# Varying a minibinder against MobC

The target is molybdopterin-guanine dinucleotide biosynthesis protein MobC, from Enterobacterales.

Target sequence: MCLNHGTIKISLWGITSDGLAVVLTLDDKIFPARFEPSKITGWTLEHHLDNQAARLILEKKGASGWINGDRASFLSQFQVKHRPDGLLTLPDGNVIAIETERRLKTRARYQSIIASHLLARTRKQWIYVFYVVPDPQKKRALELLFDSIRHVIINHQHIQLEARHRNVFRIYTLAELERIELENYS

Starting binder sequence: SRYILTVVVAGKRFRVVVDEIADNYFRVRISRGDDASTAVVDNGEIGVQRVDGVVFQIRVDRVR

The predicted pose of the binder on its target:
């Protein structure tokens, strides 16, 4: 459904999460030519919802300057091997990366991701990474996994991880994110 | 600016409120009864919201 109000155009499409009863309620309007609902729903849908929730929570607390990590130009703009889900600027001017995780990746995958983020920090692109998870069980599991990673490889060099590297990564549930206070880093 | 719409999907009436809270930056609230979702979207980007079993995709475009 598209509504035009002179200075803006609002485009809205609706489907049910189960996809069946809503064929009668989702007008059989043609989605954009490359739209495939089955590829956009499921874990991609829940991940997208969590990412939007994290953005909203942090912007209500004074964060600004959202950069969507899914942009085609993100990798060329920041020259990183791993793109985060988004970037936000905290009230003190420091940039953080947002990673929304609904399912844990392998340890080897996290080693590569951690290396990419630490390099980005060294280049002063962002200084912290906020991992946002759906529940306390996922938080505890991710904390244990990160604590177990003792090294990464950056530019073909084995780098031993220290407490200062671990402290770059902050893990919150969405519920915890609602309750934190953003620190001032002047 | 505030824009208020009623949208019917599957015989369900949804209230949609779009607030432009800064240039080309929109807050979208979709509600039905006690169920509501709020998201922020930039001009031309697609947001996703779930209310009362319906998944909405929303885009707000500046018309010039």
């Amino acid at each position: 459904m598209c509504l035009n109000h002179g200075t803006i155009k609002i485009s809205l499409w609706g489907i049910t999460s189960d996809g069946l009863a809503v064929v009668l309620t989702l007008d059989d309007k043609i989605f954009p030519a490359r739209f495939e609902p089955s590829k956009i729903t499921g874990w991609t849908l829940e991940h997208h919802l969590d990412n939007q929730a994290a953005r909203l929570i942090l912007e209500k607390k004074g964060a600004s300057g959202w950069i969507n990590g899914d942009r085609a130009s993100f990798l060329s703009q920041f020259q990183v091997k791993h793109r985060p889900d988004g970037l936000l600027t905290l009230p003190d001017g420091n940039v953080i990366a947002i990673e929304t995780e609904r399912r844990l990746k392998t340890r080897a995958r996290y080693q590569s991701i951690i290396a990419s983020h630490l390099l980005a920090r060294t280049r002063k692109q962002w200084i912290y990474v906020f991992y946002v998870v759906p529940d306390p069980q996922k938080k505890r599991a991710l904390e244990l996994l990160f604590d177990s990673i003792r090294h990464v490889i950056i530019n073909h060099q084995h780098i031993q991880l220290e407490a200062r590297h671990r402290n770059v990564f902050r893990i919150y549930t969405l519920a915890e994110l609602e309750r934190i206070e953003l620190e001032n880093y002047s | 600016s505030r824009y208020i719409l009623t949208v019917v999907v599957a015989g369900k009436r949804f209230r949609v409120v779009v607030d432009e809270i800064a240039d080309n930056y929109f807050r979208v609230r979709i509600s039905r009864g006690d169920d509501a979702s709020t998201a922020v979207v930039d001009n031309g980007e697609i947001g996703v919201q779930r209310v009362d079993g319906v998944v909405f995709q929303i885009r707000v475009d500046r018309v010039r």

All structures and binding outcomes here were computed by a prediction model, and none was measured in an experiment.

Round 1. L5M/V40E changed the binder's first strand, where L5 rested against target L3 and I10, and its fourth, where V40 lay against target R55. The pair was expected to reduce affinity sharply, so the starting sequence remained the working design. The model could not place the variant reliably. Glutamate beside arginine might look attractive, but valine may have suited the arginine's hydrocarbon stem better, or the longer methionine may have fitted poorly.

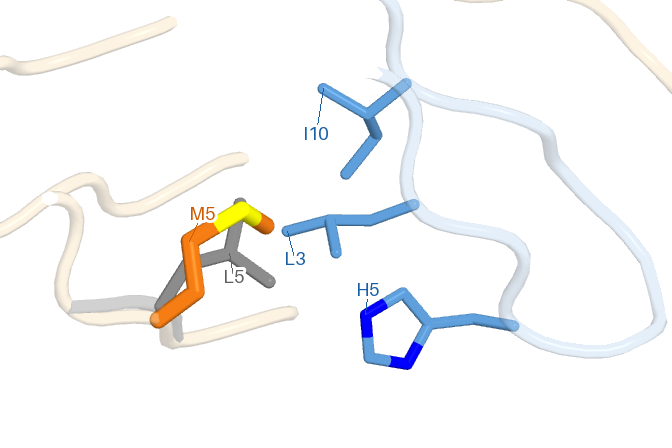
L5M laid onto the earlier pose near target L3, H5 and I10, with the old side chain gray, the new one orange and target residues blue. The close-ups each come from a single predicted structure, whose polar contacts are dashed; the text follows the consensus of the predictions, so the two can differ.

Round 2. V40E/F56W combined the same substitution beside target R55 with one in the binder's sixth strand, where F56 touched target L12. By the model, this variant was far less likely to bind. Its position on the target was uncertain. Tryptophan may have been too bulky, though V40E, shared with round 1 and never tested alone, was also a suspect.

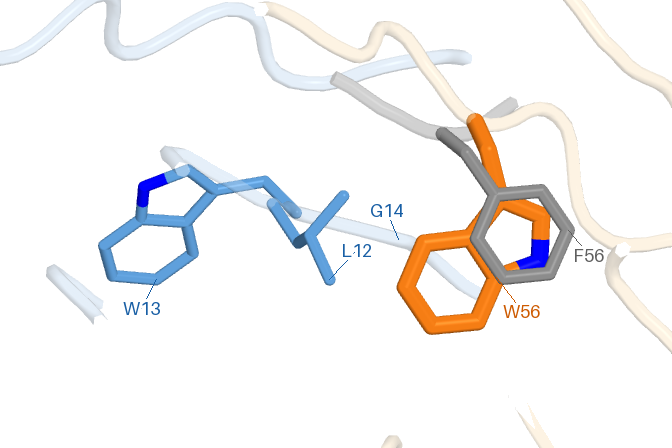
F56W beside target L12, W13 and G14.

Round 3. V18M/V63Y enlarged two binder valines. V18, in the second strand, contacted target I10, while the loop residue V63 lay along target T7, I8 and K9 and shared a backbone hydrogen bond with T7. Predicted affinity fell steeply. No dependable complex emerged, so crowding by either new side chain was only a possible cause.

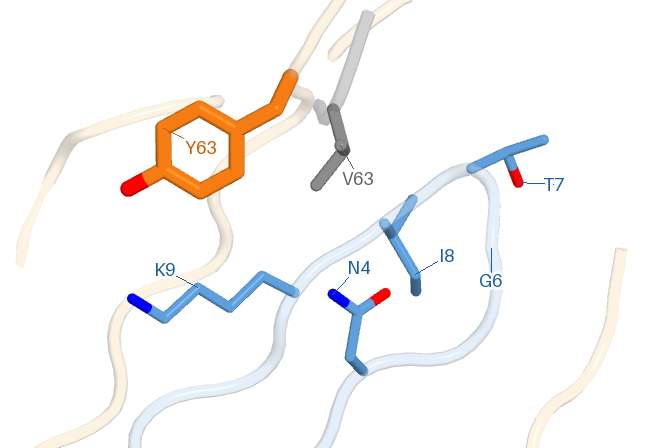
V63Y superimposed on the earlier pose, near target T7, I8 and K9.

Round 4. V16T/R50L altered the binder's second strand, where V16 met target L12, and its fifth, where R50 formed a salt bridge with target E46 and leaned on L49. The model rated binding far less likely and settled on no clear arrangement. Leucine cannot form a salt bridge, and threonine adds polarity to a hydrophobic contact, so either could have been responsible.

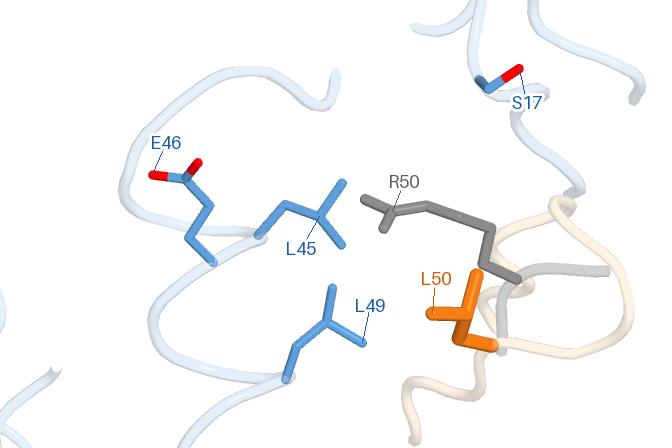
R50L with target L45, E46 and L49.

Round 5. E45Y replaced a binder loop glutamate that only grazed target N68. This substitution alone was expected to reduce affinity greatly. The variant had no trustworthy placement, and the faint original contact did not explain so large an effect.

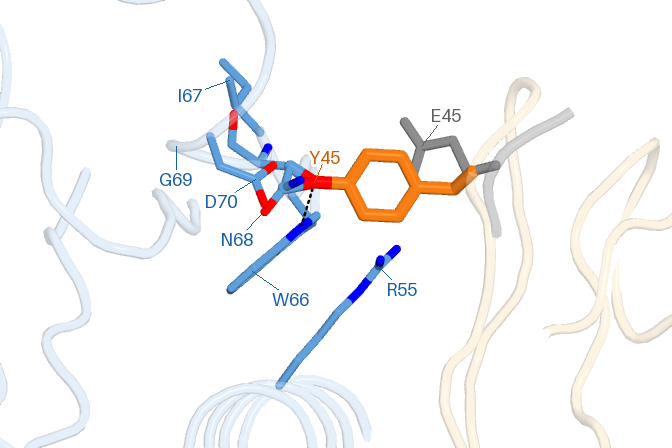
E45Y near target R55, W66 and N68.

Round 6. Y3R exchanged a tyrosine in the binder's first strand that touched target H5 and I8 and hydrogen-bonded to T7. The variant was less likely to bind, by the model, though the drop was milder than in earlier rounds. Its contacts could not be read with confidence. A flexible, charged arginine was probably a poor stand-in for the aromatic ring against target I8.

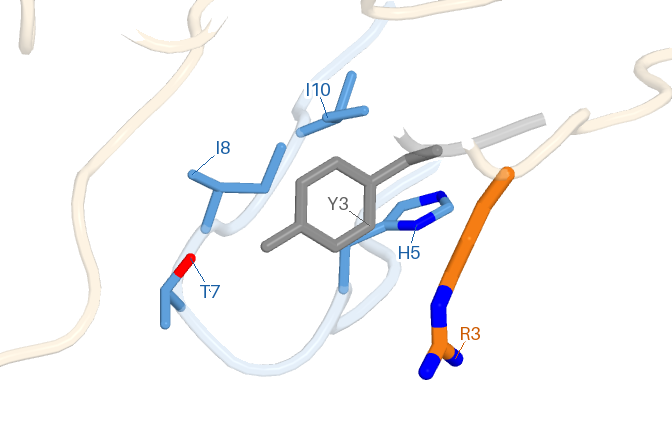
Y3R alongside target H5, T7, I8 and I10.

Round 7. F56I/Q57D changed neighbours in the binder's sixth strand. F56 contacted target L12, while Q57 lay against target W13 and F35 and paired its backbone with that of W13. A large loss of affinity was predicted, with no well-defined complex. Aspartate favors strands poorly and would have brought charge to an aromatic patch, although losing the phenylalanine ring may also have mattered.

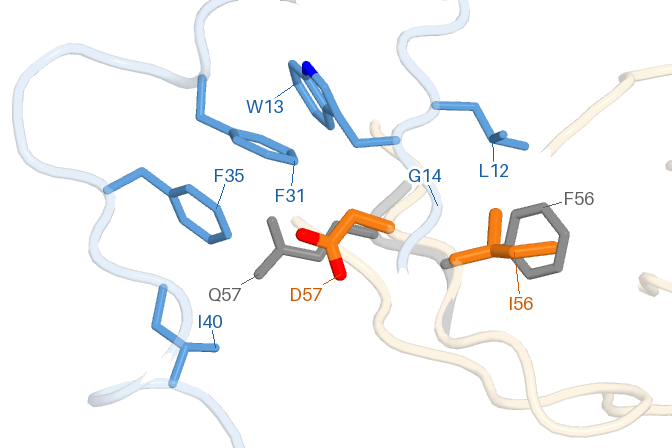
F56I/Q57D laid onto the earlier pose, with target L12, W13, F35 and I40.

Round 8. V63M lengthened the binder loop residue beside target T7, I8 and K9. Expected affinity was essentially unchanged, and the starting sequence stayed the working design. Methionine kept the same neighbours and the backbone bond to target T7, suggesting that the site had room for a longer, flexible nonpolar side chain.

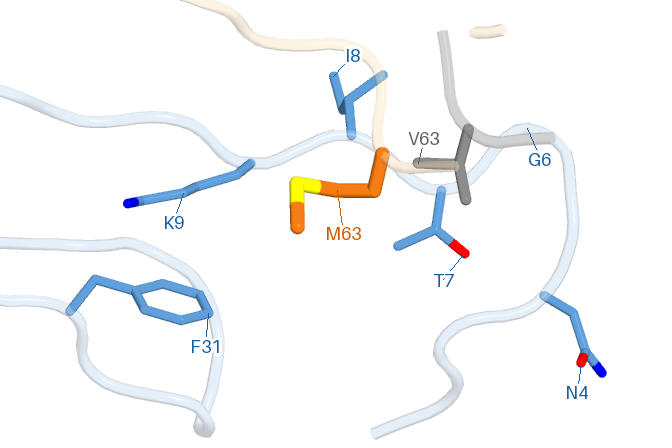
V63M next to target T7, I8 and K9.

Round 9. R64N replaced the binder's C-terminal arginine, which had no consistent contact with the target. The substitution was expected to enhance affinity, and it entered the working design. Asparagine made no lasting contact either, so the interface offered no explanation for the gain.

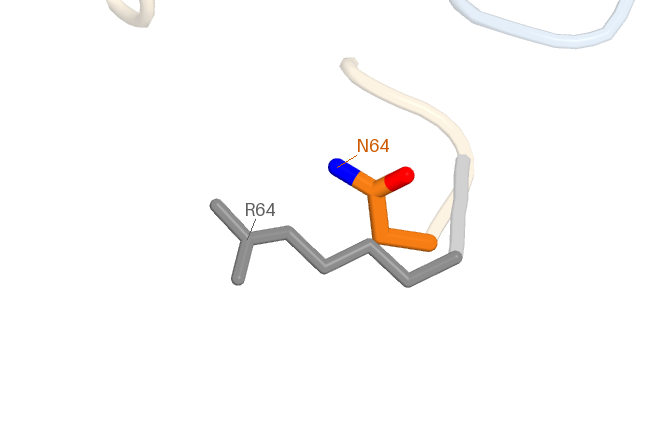
R64N, with no target residue close enough to be drawn.

Round 10. V41I/V63L modestly enlarged binder V41, a fourth-strand residue that brushed target R55, and binder V63, beside target T7, I8 and K9. The model found this variant far more likely to bind, and both substitutions were carried forward. Each new residue kept its predecessor's contacts. Elsewhere, binder V40 gained a backbone hydrogen bond to target R55, while binder Y3 and Y25 lost touch with target I10 and E59, respectively. Leucine may have filled its site better, or isoleucine may have adjusted the fourth strand, but neither was tested alone.

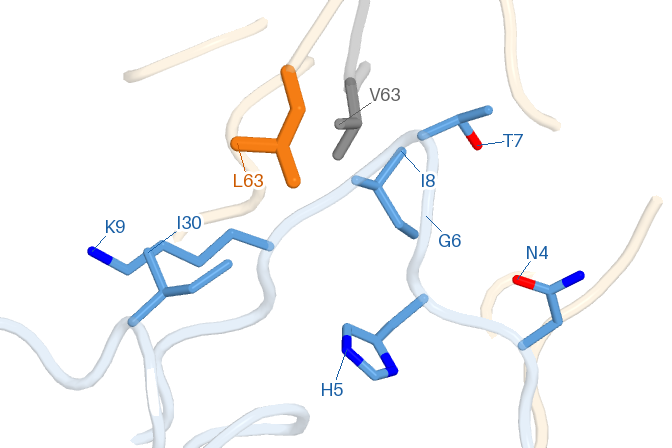
V63L among target T7, I8, K9 and I30.

Round 11. R59S/L63N changed binder R59, whose sixth-strand backbone paired with target S11, and the new leucine against target T7, I8 and K9. Binding became much less likely, by the model, and the pair was dropped. Both backbone pairings survived. Binder N63 added a hydrogen bond to the backbone of target T7 but no longer rested on I8 or K9, and several contacts shifted elsewhere. Lost nonpolar packing plausibly outweighed the new bond, though R59S may have contributed.

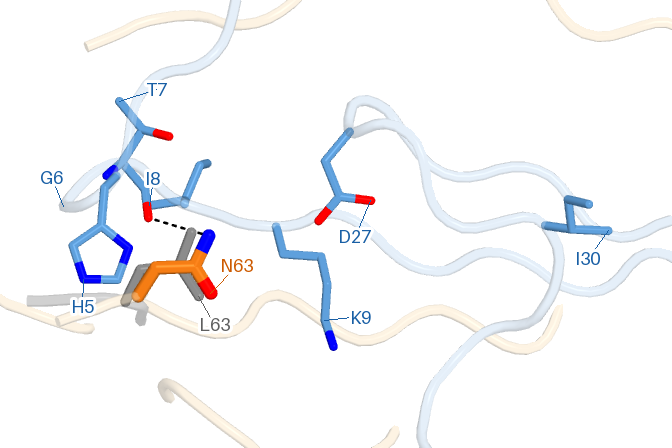
L63N with target T7, I8, K9 and D27.

Round 12. Q49F/I58L altered binder Q49, which skimmed target L49 from the fifth strand, and binder I58, which met target L12 from the sixth. Together they were expected to enhance affinity, and both joined the working design. Binder F49 remained peripheral, whereas L58 reached target I10 as well as L12. Binder A39 also gained contact with target Q52, while binder V18 left target I10 and binder Y3 lost its hydrogen bond to target T7. Leucine's broader hydrophobic contact was a plausible reason, but its effect could not be separated from that of Q49F.

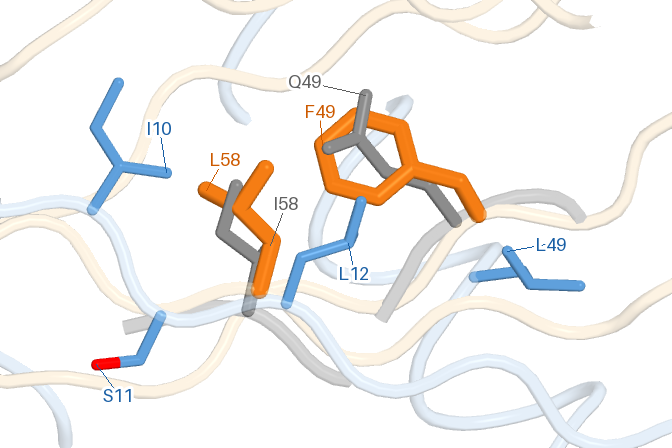
Q49F/I58L with target I10, S11, L12 and L49.

Round 13. V55T/Q57L changed two residues in the binder's sixth strand whose backbones paired with target I15 and W13. The valine touched target L45, and the glutamine now touched target W13 and I40. The model predicted reduced affinity, so neither was kept. The backbone bonds held, binder T55 still met target L45, and binder L57 added contacts with target I15 and F35. Threonine's hydroxyl beside a leucine may have cost more than the extra packing returned, but the contacts alone did not explain the decline.

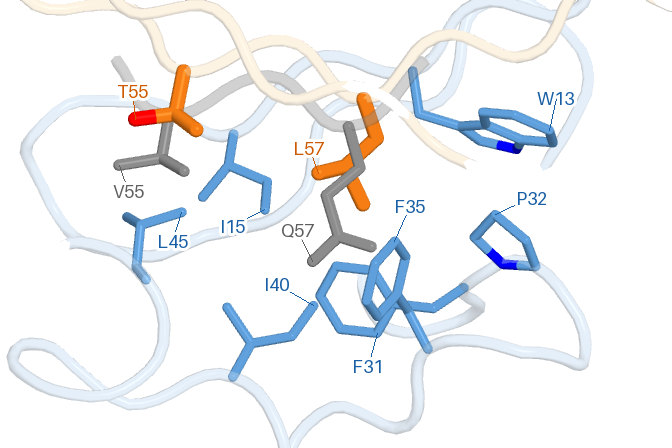
V55T/Q57L near target W13, I15, F35, I40 and L45.

Round 14. V48H replaced a valine in the binder's fifth strand that sat against the target's helical residues L45, H48 and L49, with a backbone hydrogen bond to Q52. The variant was about as likely to bind as before, by the model, and was not adopted. Histidine kept all of these contacts except target L49, which suggested some tolerance at this position.

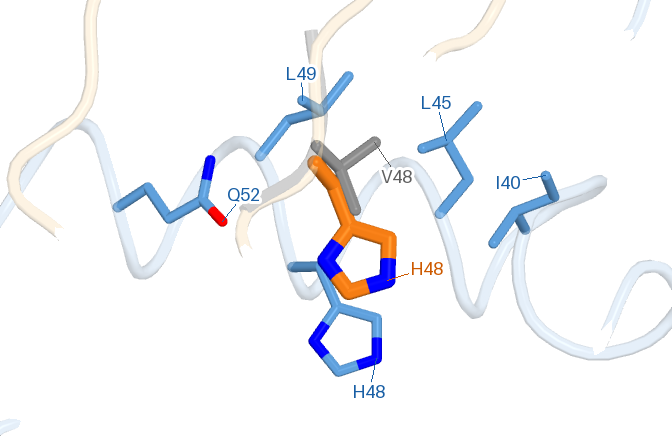
V48H beside target L45, H48, L49 and Q52.

Round 15. D42T swapped the aspartate in the binder's fourth strand that formed a salt bridge with target R55. It was expected to reduce affinity, and the working design kept D42. Threonine still hydrogen-bonded to the arginine, but a neutral hydroxyl probably could not replace the attraction between opposite charges, even with contacts gained elsewhere at target I10 and W66.

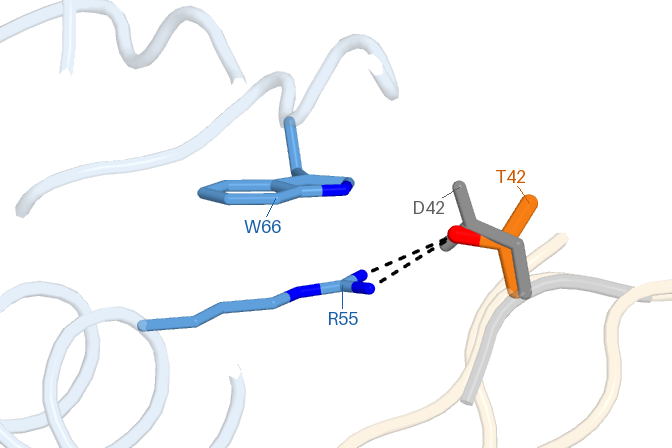
D42T with target R55 and W66.

The best design overall carried V41I/Q49F/I58L/V63L/R64N. It had a confidently modelled interface and was predicted to be far more likely to bind than the start.

Final binder sequence: SRYILTVVVAGKRFRVVVDEIADNYFRVRISRGDDASTAVIDNGEIGVFRVDGVVFQLRVDRLN

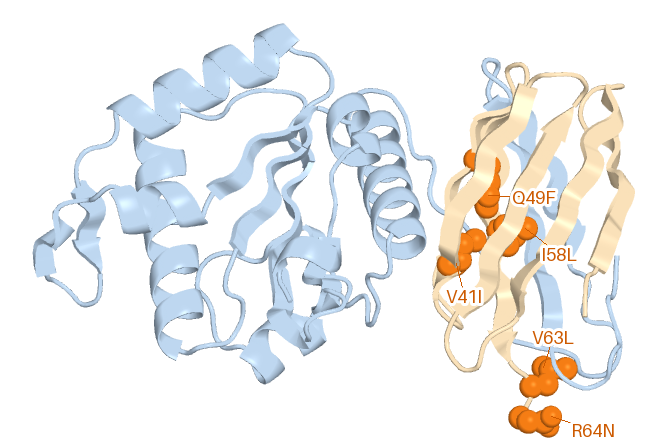
The whole final complex, with the target pale blue, the binder pale orange and side chains that differ from the start as orange spheres.

For this target, the predictions favor a binder whose sixth strand and following loop pair backbone to backbone with the target, joining binder positions 55, 57, 59, 61 and 63 to target I15, W13, S11, K9 and T7. Alongside that pairing, target I8, I10 and L12 appear to want aromatic or aliphatic cover, supplied by binder Y3, F26, F56, L58 and V60. Binder position 63 seems best served by a medium-sized nonpolar side chain such as leucine.

On the target's helical side, the predictions favor complementary charges, most clearly binder D42 against target R55 and probably binder R50 against target E46, with valines at binder positions 40 and 48 packing nearby. Single substitutions argue against arginine at binder position 3, threonine at 42 and tyrosine at 45, where glutamate hydrogen-bonded to target N68 in the final model. Paired substitutions suggest, less firmly, avoiding acidic residues at binder positions 40 and 57, threonine at 16 and 55, tyrosine or asparagine at 63, and replacements for F56.